# Tuning a minibinder against a rubredoxin-like domain

The surface in question is a mostly loop-built face of a rubredoxin-like domain-containing protein from Planctomycetota, with aromatic and aliphatic side chains, exposed backbone and several charged residues. An 87-residue minibinder covers it with two helices. All structures and outcomes here are model predictions, with no experimental testing behind them.

Target sequence: MTSWKCSSCGYQYDAKEPDEKCPSCGKECEFVDVTNYVPKMDRTGRECKCEICGTEVRITQEGGGFLKCCDQLMVLK

Starting binder: SLSAAEKNYRRHARNHIRNLREGIIWIKKADPKKKNLIPSIIEQSRGYIDDLEDLAELISGDLRKEALETVRQGEDAIKEGEAKLAS

Modelled complex:
């Protein structure tokens, strides 16, 4: 039994195989197997800033990416 | 072939390796004028290291070896960044 998470809306459900369409949002999305992996990194709510152009963003959902702007890493404020 | 769970762990590990390498490069090339930015990159790089250590317990083969080597390189880069902050 595997836990599946919709890459579009985040809906999670248990099945042997993922559906072709998300039961929640109805989109044909890629389902991600999330069984047993729980990342420790959580920057949700943190703001990032580009030191070249000054663009600021807020991380609303932790995805694990190292954000870039102007071809270089953004810093956490 | 690999299970669905292990394929997922391997995908996360590849992403974290790539991201940690970006942090390593940034720290090693850090301009002295950007010294005040090093703590943010260390904080994020430490996060990738901690997750990769967990993921290494869930994967095998060459990718596991690459993950652990990248962790070691990340730890060295963080020490280098801390030394730049102290100087």
């Amino acid at each position: 039994m595997t836990s599946w998470k919709c890459s579009s809306c985040g809906y999670q459900y248990d099945a042997k195989e993922p559906d072709e369409k998300c039961p929640s949002c109805g989109k044909e999305c890629e389902f991600v197997d999330v069984t047993n992996y729980v990342p420790k990194m959580d920057r949700t709510g943190r703001e990032c800033k580009c030191e070249i152009c000054g663009t600021e963003v807020r991380i609303t959902q932790e995805g694990g990416g190292f954000l870039k702007c102007c071809d270089q890493l953004m810093v956490l404020k | 072939s690999l299970s669905a769970a292990e394929k997922n762990y391997r995908r996360h590990a590849r992403n974290h390796i790539r991201n940690l390498r970006e942090g390593i490069i940034w720290i090693k090339k850090a301009d002295p004028k950007k010294k005040n930015l090093i703590p943010s990159i260390i904080e994020q790089s430490r996060g990738y290291i901690d997750d990769l250590e967990d993921l290494a317990e869930l994967i095998s083969g060459d990718l596991r070896k690459e993950a652990l080597e990248t962790v070691r390189q990340g730890e060295d880069a963080i020490k280098e960044g801390e030394a730049k902050l102290a100087s």

Each round makes a substitution in the working design, meaning the best binder so far, and compares the two.

## 1. D54E

Binder D54, in helix 2, rests against target K40 and forms a salt bridge with it. Placed in the working design, D54E leaves predicted binding where it was. The longer glutamate keeps the salt bridge, so either acid seems to serve. D54 stays.

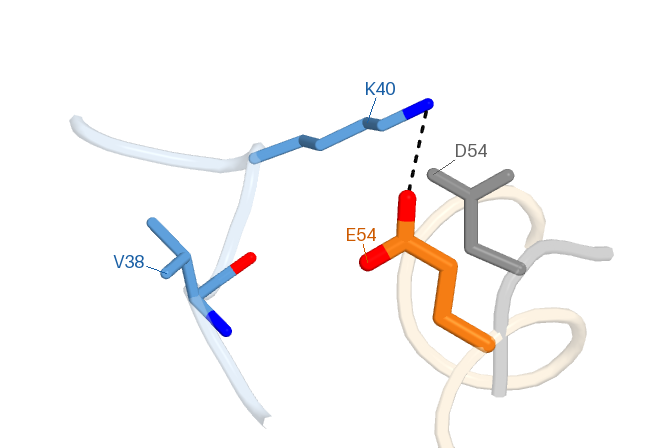
D54E near target V38 and K40, with the old side chain gray, the new one orange and target residues blue. Throughout, dashed lines are the polar contacts of just the one model drawn; the text follows the consensus of the predictions, so the two can differ.

## 2. Q44S

Binder Q44, in helix 2, hydrogen-bonds to target R43 and lies against F66 and L76. For the Q44S variant, predicted affinity holds steady. Serine retains only the F66 contact, while binder H12, E22 and W26 gain contacts and other positions lose some. That adjustment may compensate, and the R43 bond appears dispensable. Q44 remains.

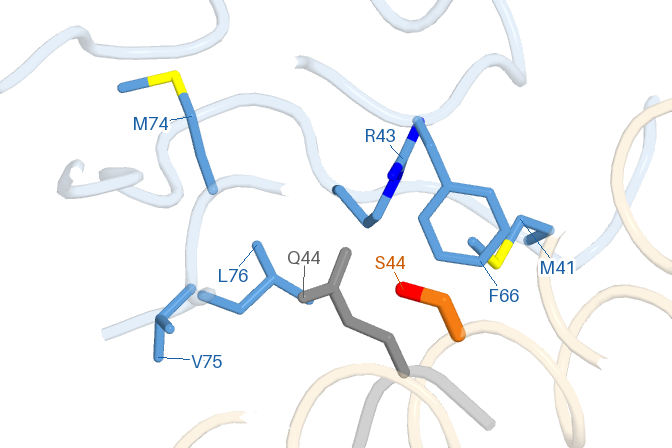
Q44S among target M41, R43, F66 and L76.

## 3. A5S

Binder A5, early in helix 1, just grazes target D33. With A5S, the binder is expected to bind as before. Serine hydrogen-bonds to target S3, but exposed bonds like this probably gain little over bonds to water. The substitution is not kept.

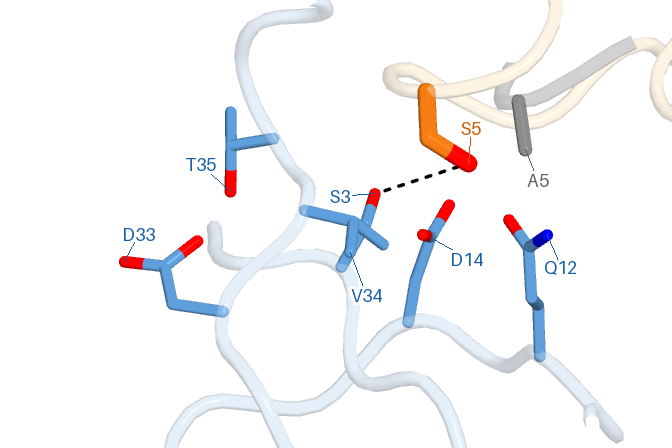
A5S with target S3, D33 and their neighbors.

## 4. Q44N

The glutamine at binder position 44 still links target R43, F66 and L76. Against the working design, Q44N loses heavily on predicted affinity, and no reliable bound arrangement emerges. Shortening alone cannot explain this, since serine is tolerated. Asparagine may hold its amide at an awkward depth, though that is a guess. Q44 stays.

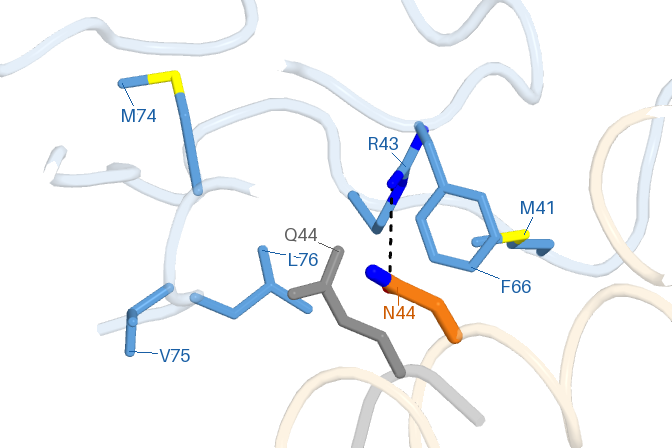
Q44N beside target M41, R43, F66 and L76.

## 5. G23N

Binder G23, in helix 1, makes only glancing contact with target F66 and L73. G23N shifts predicted binding sharply for the worse and is discarded. The model cannot place this variant with confidence. Glycine plausibly lets the helix approach these hydrophobic residues, leaving no room for a polar amide.

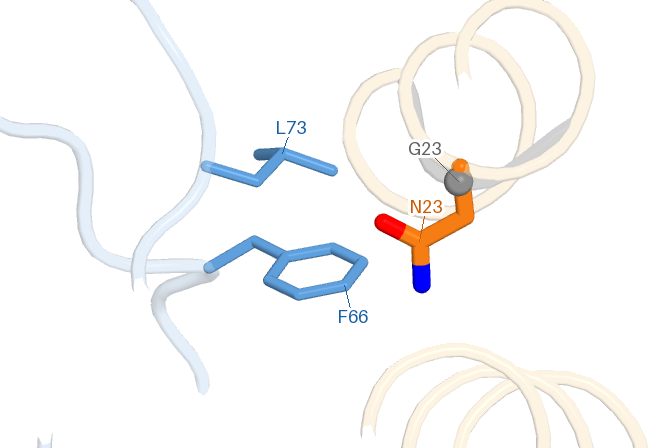
G23N, overlaid on the earlier design's pose, near target F66 and L73.

## 6. A4E

Binder A4, near the start of helix 1, has no consistent contact with the target. Computed affinity is essentially unchanged for A4E. Glutamate finds no partner either, as suits a position outside the interface, although binder L58 picks up target V34. A4 is retained.

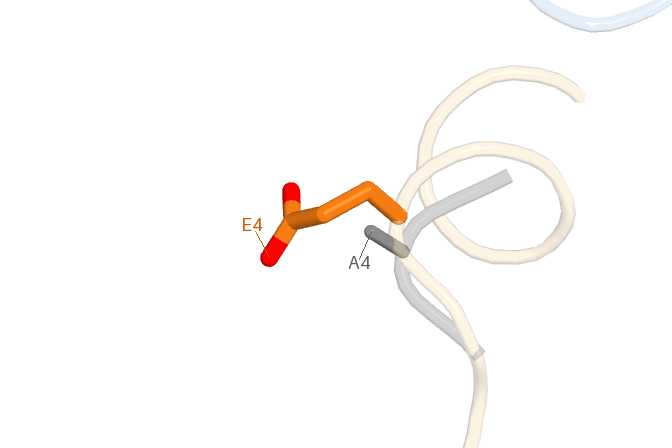
A4E, with the old binder overlaid on the new pose and no target residue close enough to draw.

## 7. N36L

Binder N36, in helix 2, makes no lasting contact with the target. Once N36L is adopted, the binder is predicted to bind more tightly. Leucine meets target V75, probably extending the hydrophobic cover that binder L37 provides there. Elsewhere, binder W26 reaches target D71, among other small shifts. N36L joins the working design.

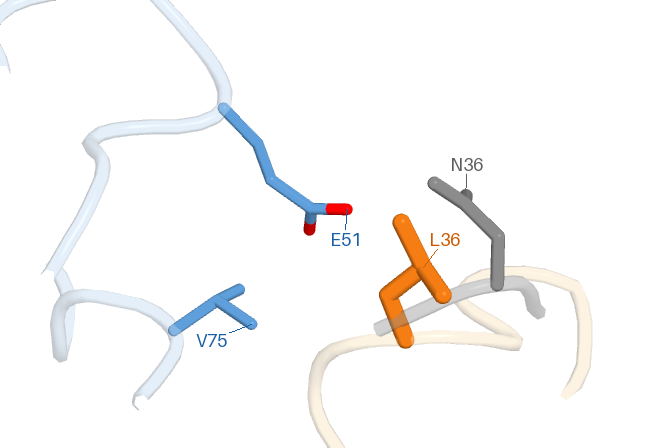
N36L beside target E51 and V75.

## 8. S40I

Binder S40, in helix 2, nestles against target V75 and L76 and hydrogen-bonds to the L76 backbone. S40I loses by a wide margin on predicted affinity, with no dependable pose. Isoleucine lacks the hydroxyl and adds branched bulk, which may be too much so near the target backbone. S40 stays.

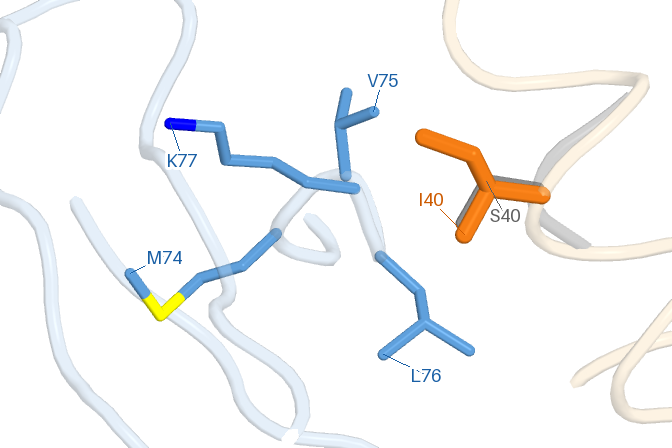
S40I, overlaid on the earlier design's pose, beside target M74, V75, L76 and K77.

## 9. E43K

Binder E43, in helix 2, forms a salt bridge with target R46. In the working design, E43K shifts modelled binding unfavorably. Lysine puts a positive charge near the arginine, likely turning attraction into repulsion, and binder L37 also loses touch with target V75. E43 is kept.

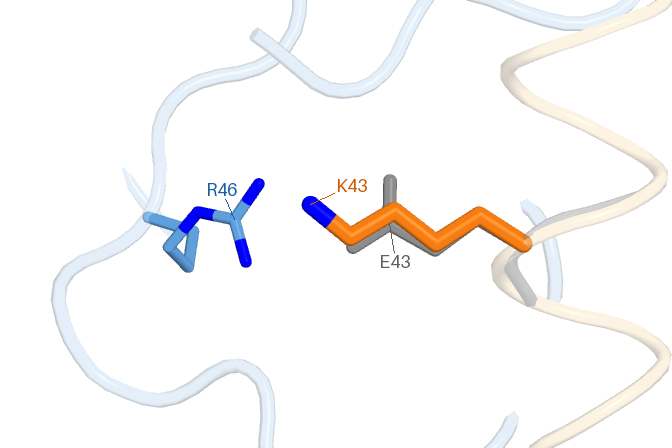
E43K near target R46, with the old binder overlaid on the new pose.

## 10. G47V

Binder G47, in helix 2, only brushes target M41. For the G47V variant, predicted affinity improves. Valine sits against target K40 and M41, apparently filling empty space beside their long carbon chains. The gain comes even though binder D51 loses its hydrogen bond to the M41 backbone. G47V is carried forward alongside N36L.

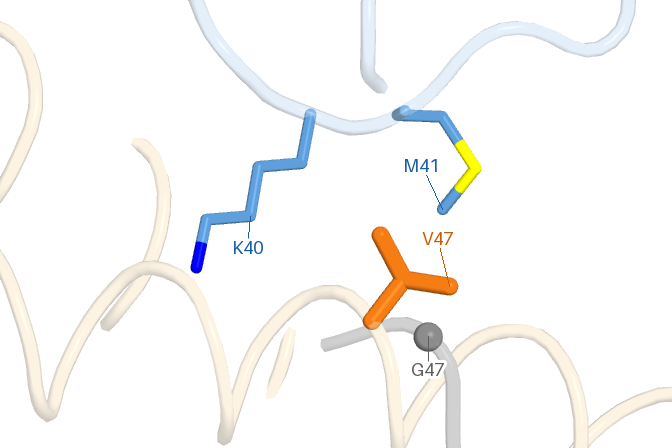
G47V next to target K40 and M41.

## 11. L55K

Binder L55, in helix 2, leans on target Y37. With L55K, the binder is expected to bind more loosely. Lysine makes no sustained contact, and binder D51 slips away from target P39. The tyrosine ring seems to prefer a nonpolar neighbor to a flexible, charged one. L55 remains.

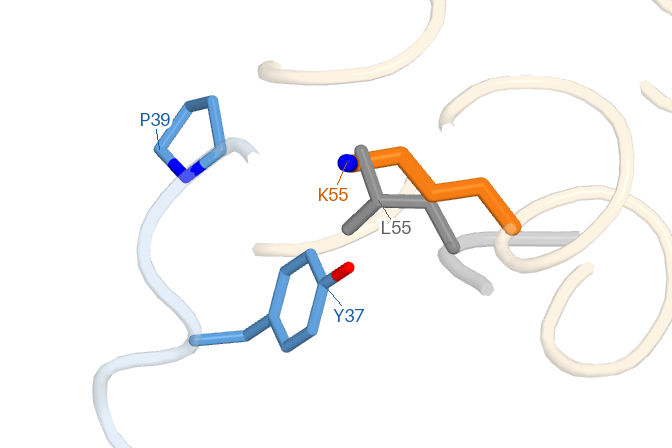
L55K near target Y37 and P39.

## 12. Q44Y

Binder Q44 now touches target M41, R43, F66 and L76, and still hydrogen-bonds to R43. Q44Y falls far behind the working design on predicted affinity. Tyrosine touches the same residues but loses the hydrogen bond. Serine gives up that bond at no evident cost, so crowding by the ring is the likelier problem. Q44 stays.

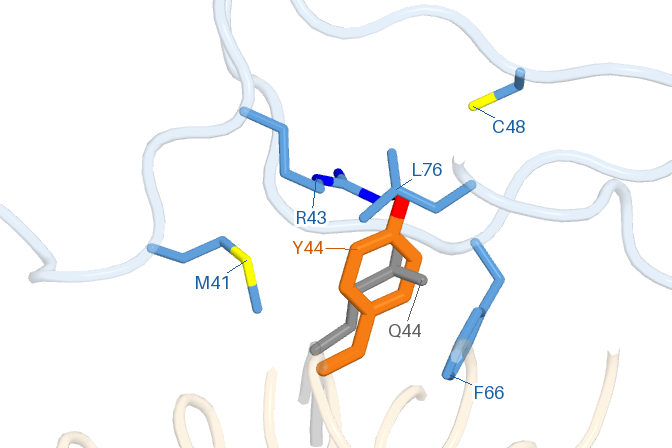
Q44Y among target M41, R43, C48, F66 and L76.

## 13. G23S

Binder G23 is at this point just within reach of target F66. G23S moves predicted binding in the unfavorable direction. Serine contacts F66, but binder I41 loses that ring and binder H12 loses target P39. Together with G23N, this suggests that even a small side chain disturbs how the helices sit. Glycine is retained.

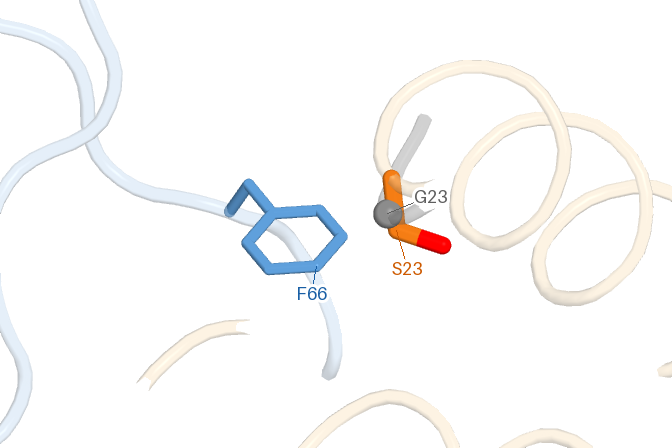
G23S beside target F66.

## 14. S40V

Binder S40 continues to contact target V75 and L76, with its hydrogen bond to the L76 backbone. For S40V, computed affinity declines steeply. Valine holds no stable contact, and binder Y9 and W26 lose contacts too. Like isoleucine, it is branched and has no hydroxyl, so these rounds cannot separate bulk from the missing bond. S40 stays.

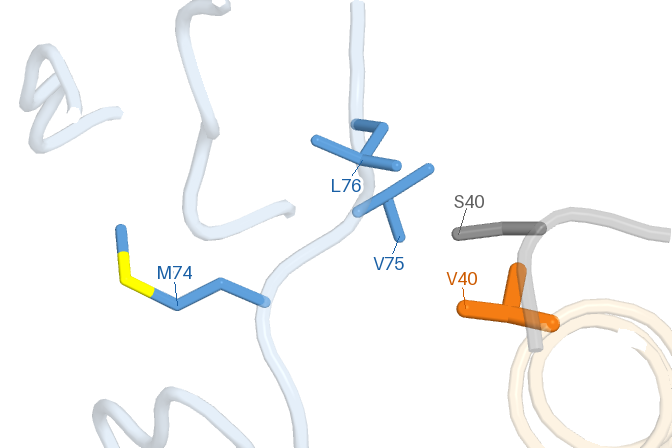
S40V near target M74, V75 and L76.

## 15. I41L

Binder I41, in helix 2, presses against target F66 and L73. With I41L, the binder is predicted to bind about as before. Leucine keeps L73 but not F66, while binder K34 gains a salt bridge to target E51. The site seems to accept either aliphatic shape. I41 remains.

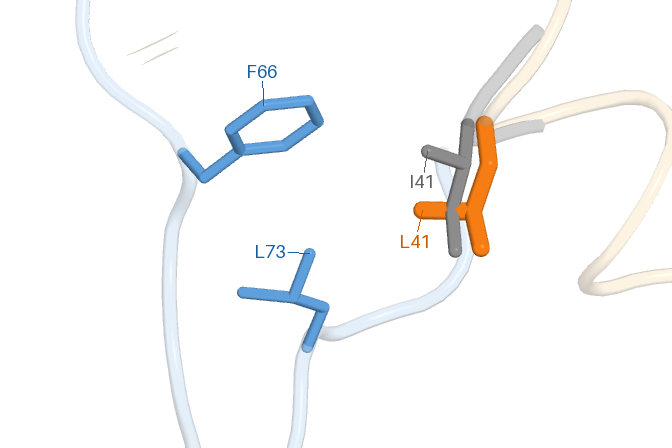
I41L with target F66 and L73.

## 16. H16Q

Binder H16, in helix 1, skims target P39. Against the working design, H16Q wins on predicted affinity. Glutamine also only skims P39, so its own contacts do not explain the gain. However, binder N8 and H12 now hydrogen-bond to the backbone of target Y37, and binder A5 meets target T35. Replacing the ring may let helix 1 settle better. H16Q enters the working design.

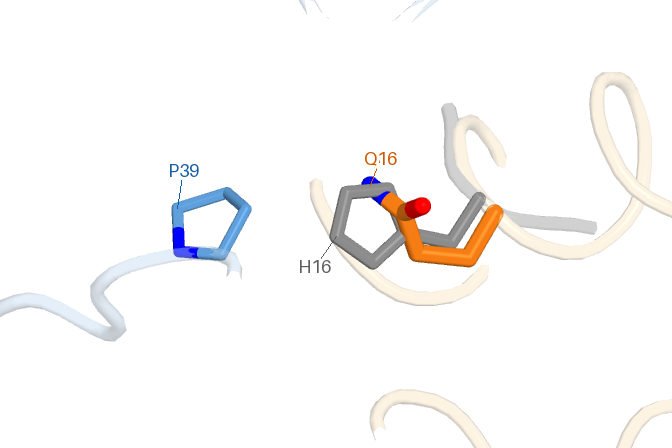
H16Q near target P39.

## 17. V47G

Binder V47 lies against target K40 and M41. Putting glycine back with V47G shifts predicted binding unfavorably. G47 hardly reaches M41, and although binder D51 regains its bond to the M41 backbone, binder N8 and H12 lose theirs to the Y37 backbone. This supports the value of filling that space, so V47 stays.

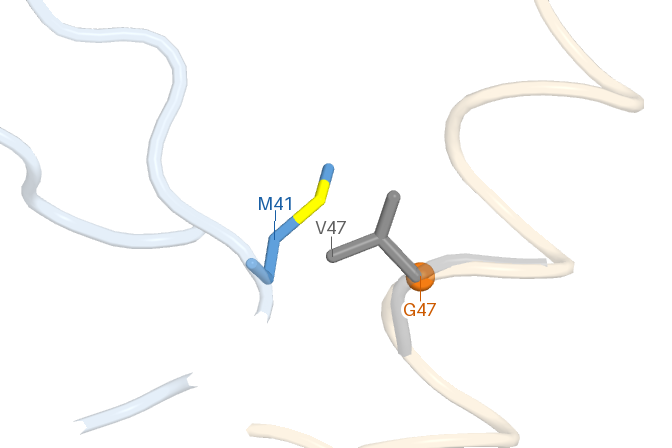
V47G near target M41, with the old binder overlaid on the new pose.

## What this target wants

The best design is H16Q/N36L/G47V. It has a confidently modelled interface and is predicted to bind far better than the starting binder.

Final binder: SLSAAEKNYRRHARNQIRNLREGIIWIKKADPKKKLLIPSIIEQSRVYIDDLEDLAELISGDLRKEALETVRQGEDAIKEGEAKLAS

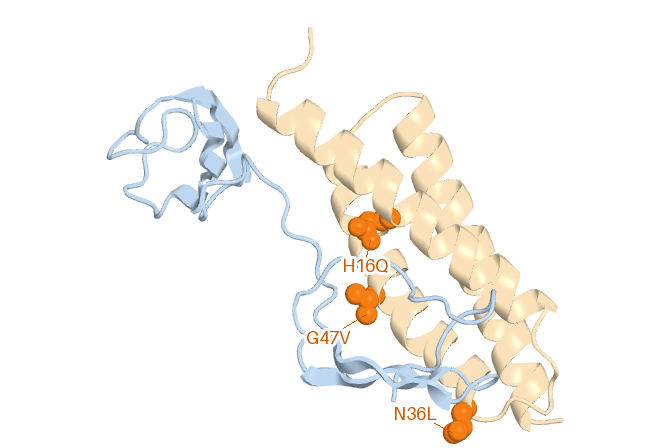
The final complex, with the target pale blue, the binder pale orange and side chains that differ from the start as orange spheres.

The predictions favor nonpolar cover over target F66, L73 and V75, supplied by binder W26, L37, I41 and Y48. Leucine also helps at binder position 36, although its V75 contact does not persist in the final model. Target K40 and M41 suit valine at binder position 47, and target Y37 suits leucine at 55.

Polar contacts frame this core. The models favor an acid at binder position 43 facing target R46, accept either acid at 54 facing target K40, and prefer glutamine to histidine at 16. Binder N8, Y9, H12, N19, Y48 and D51 hydrogen-bond to the target backbone, though none is substituted here.

The tight spots look least forgiving. The predictions favor glycine at binder position 23, serine at 40, and glutamine or serine at 44. They argue against serine or asparagine at 23, branched hydrophobic residues at 40, asparagine or tyrosine at 44, and lysine at 43 or 55.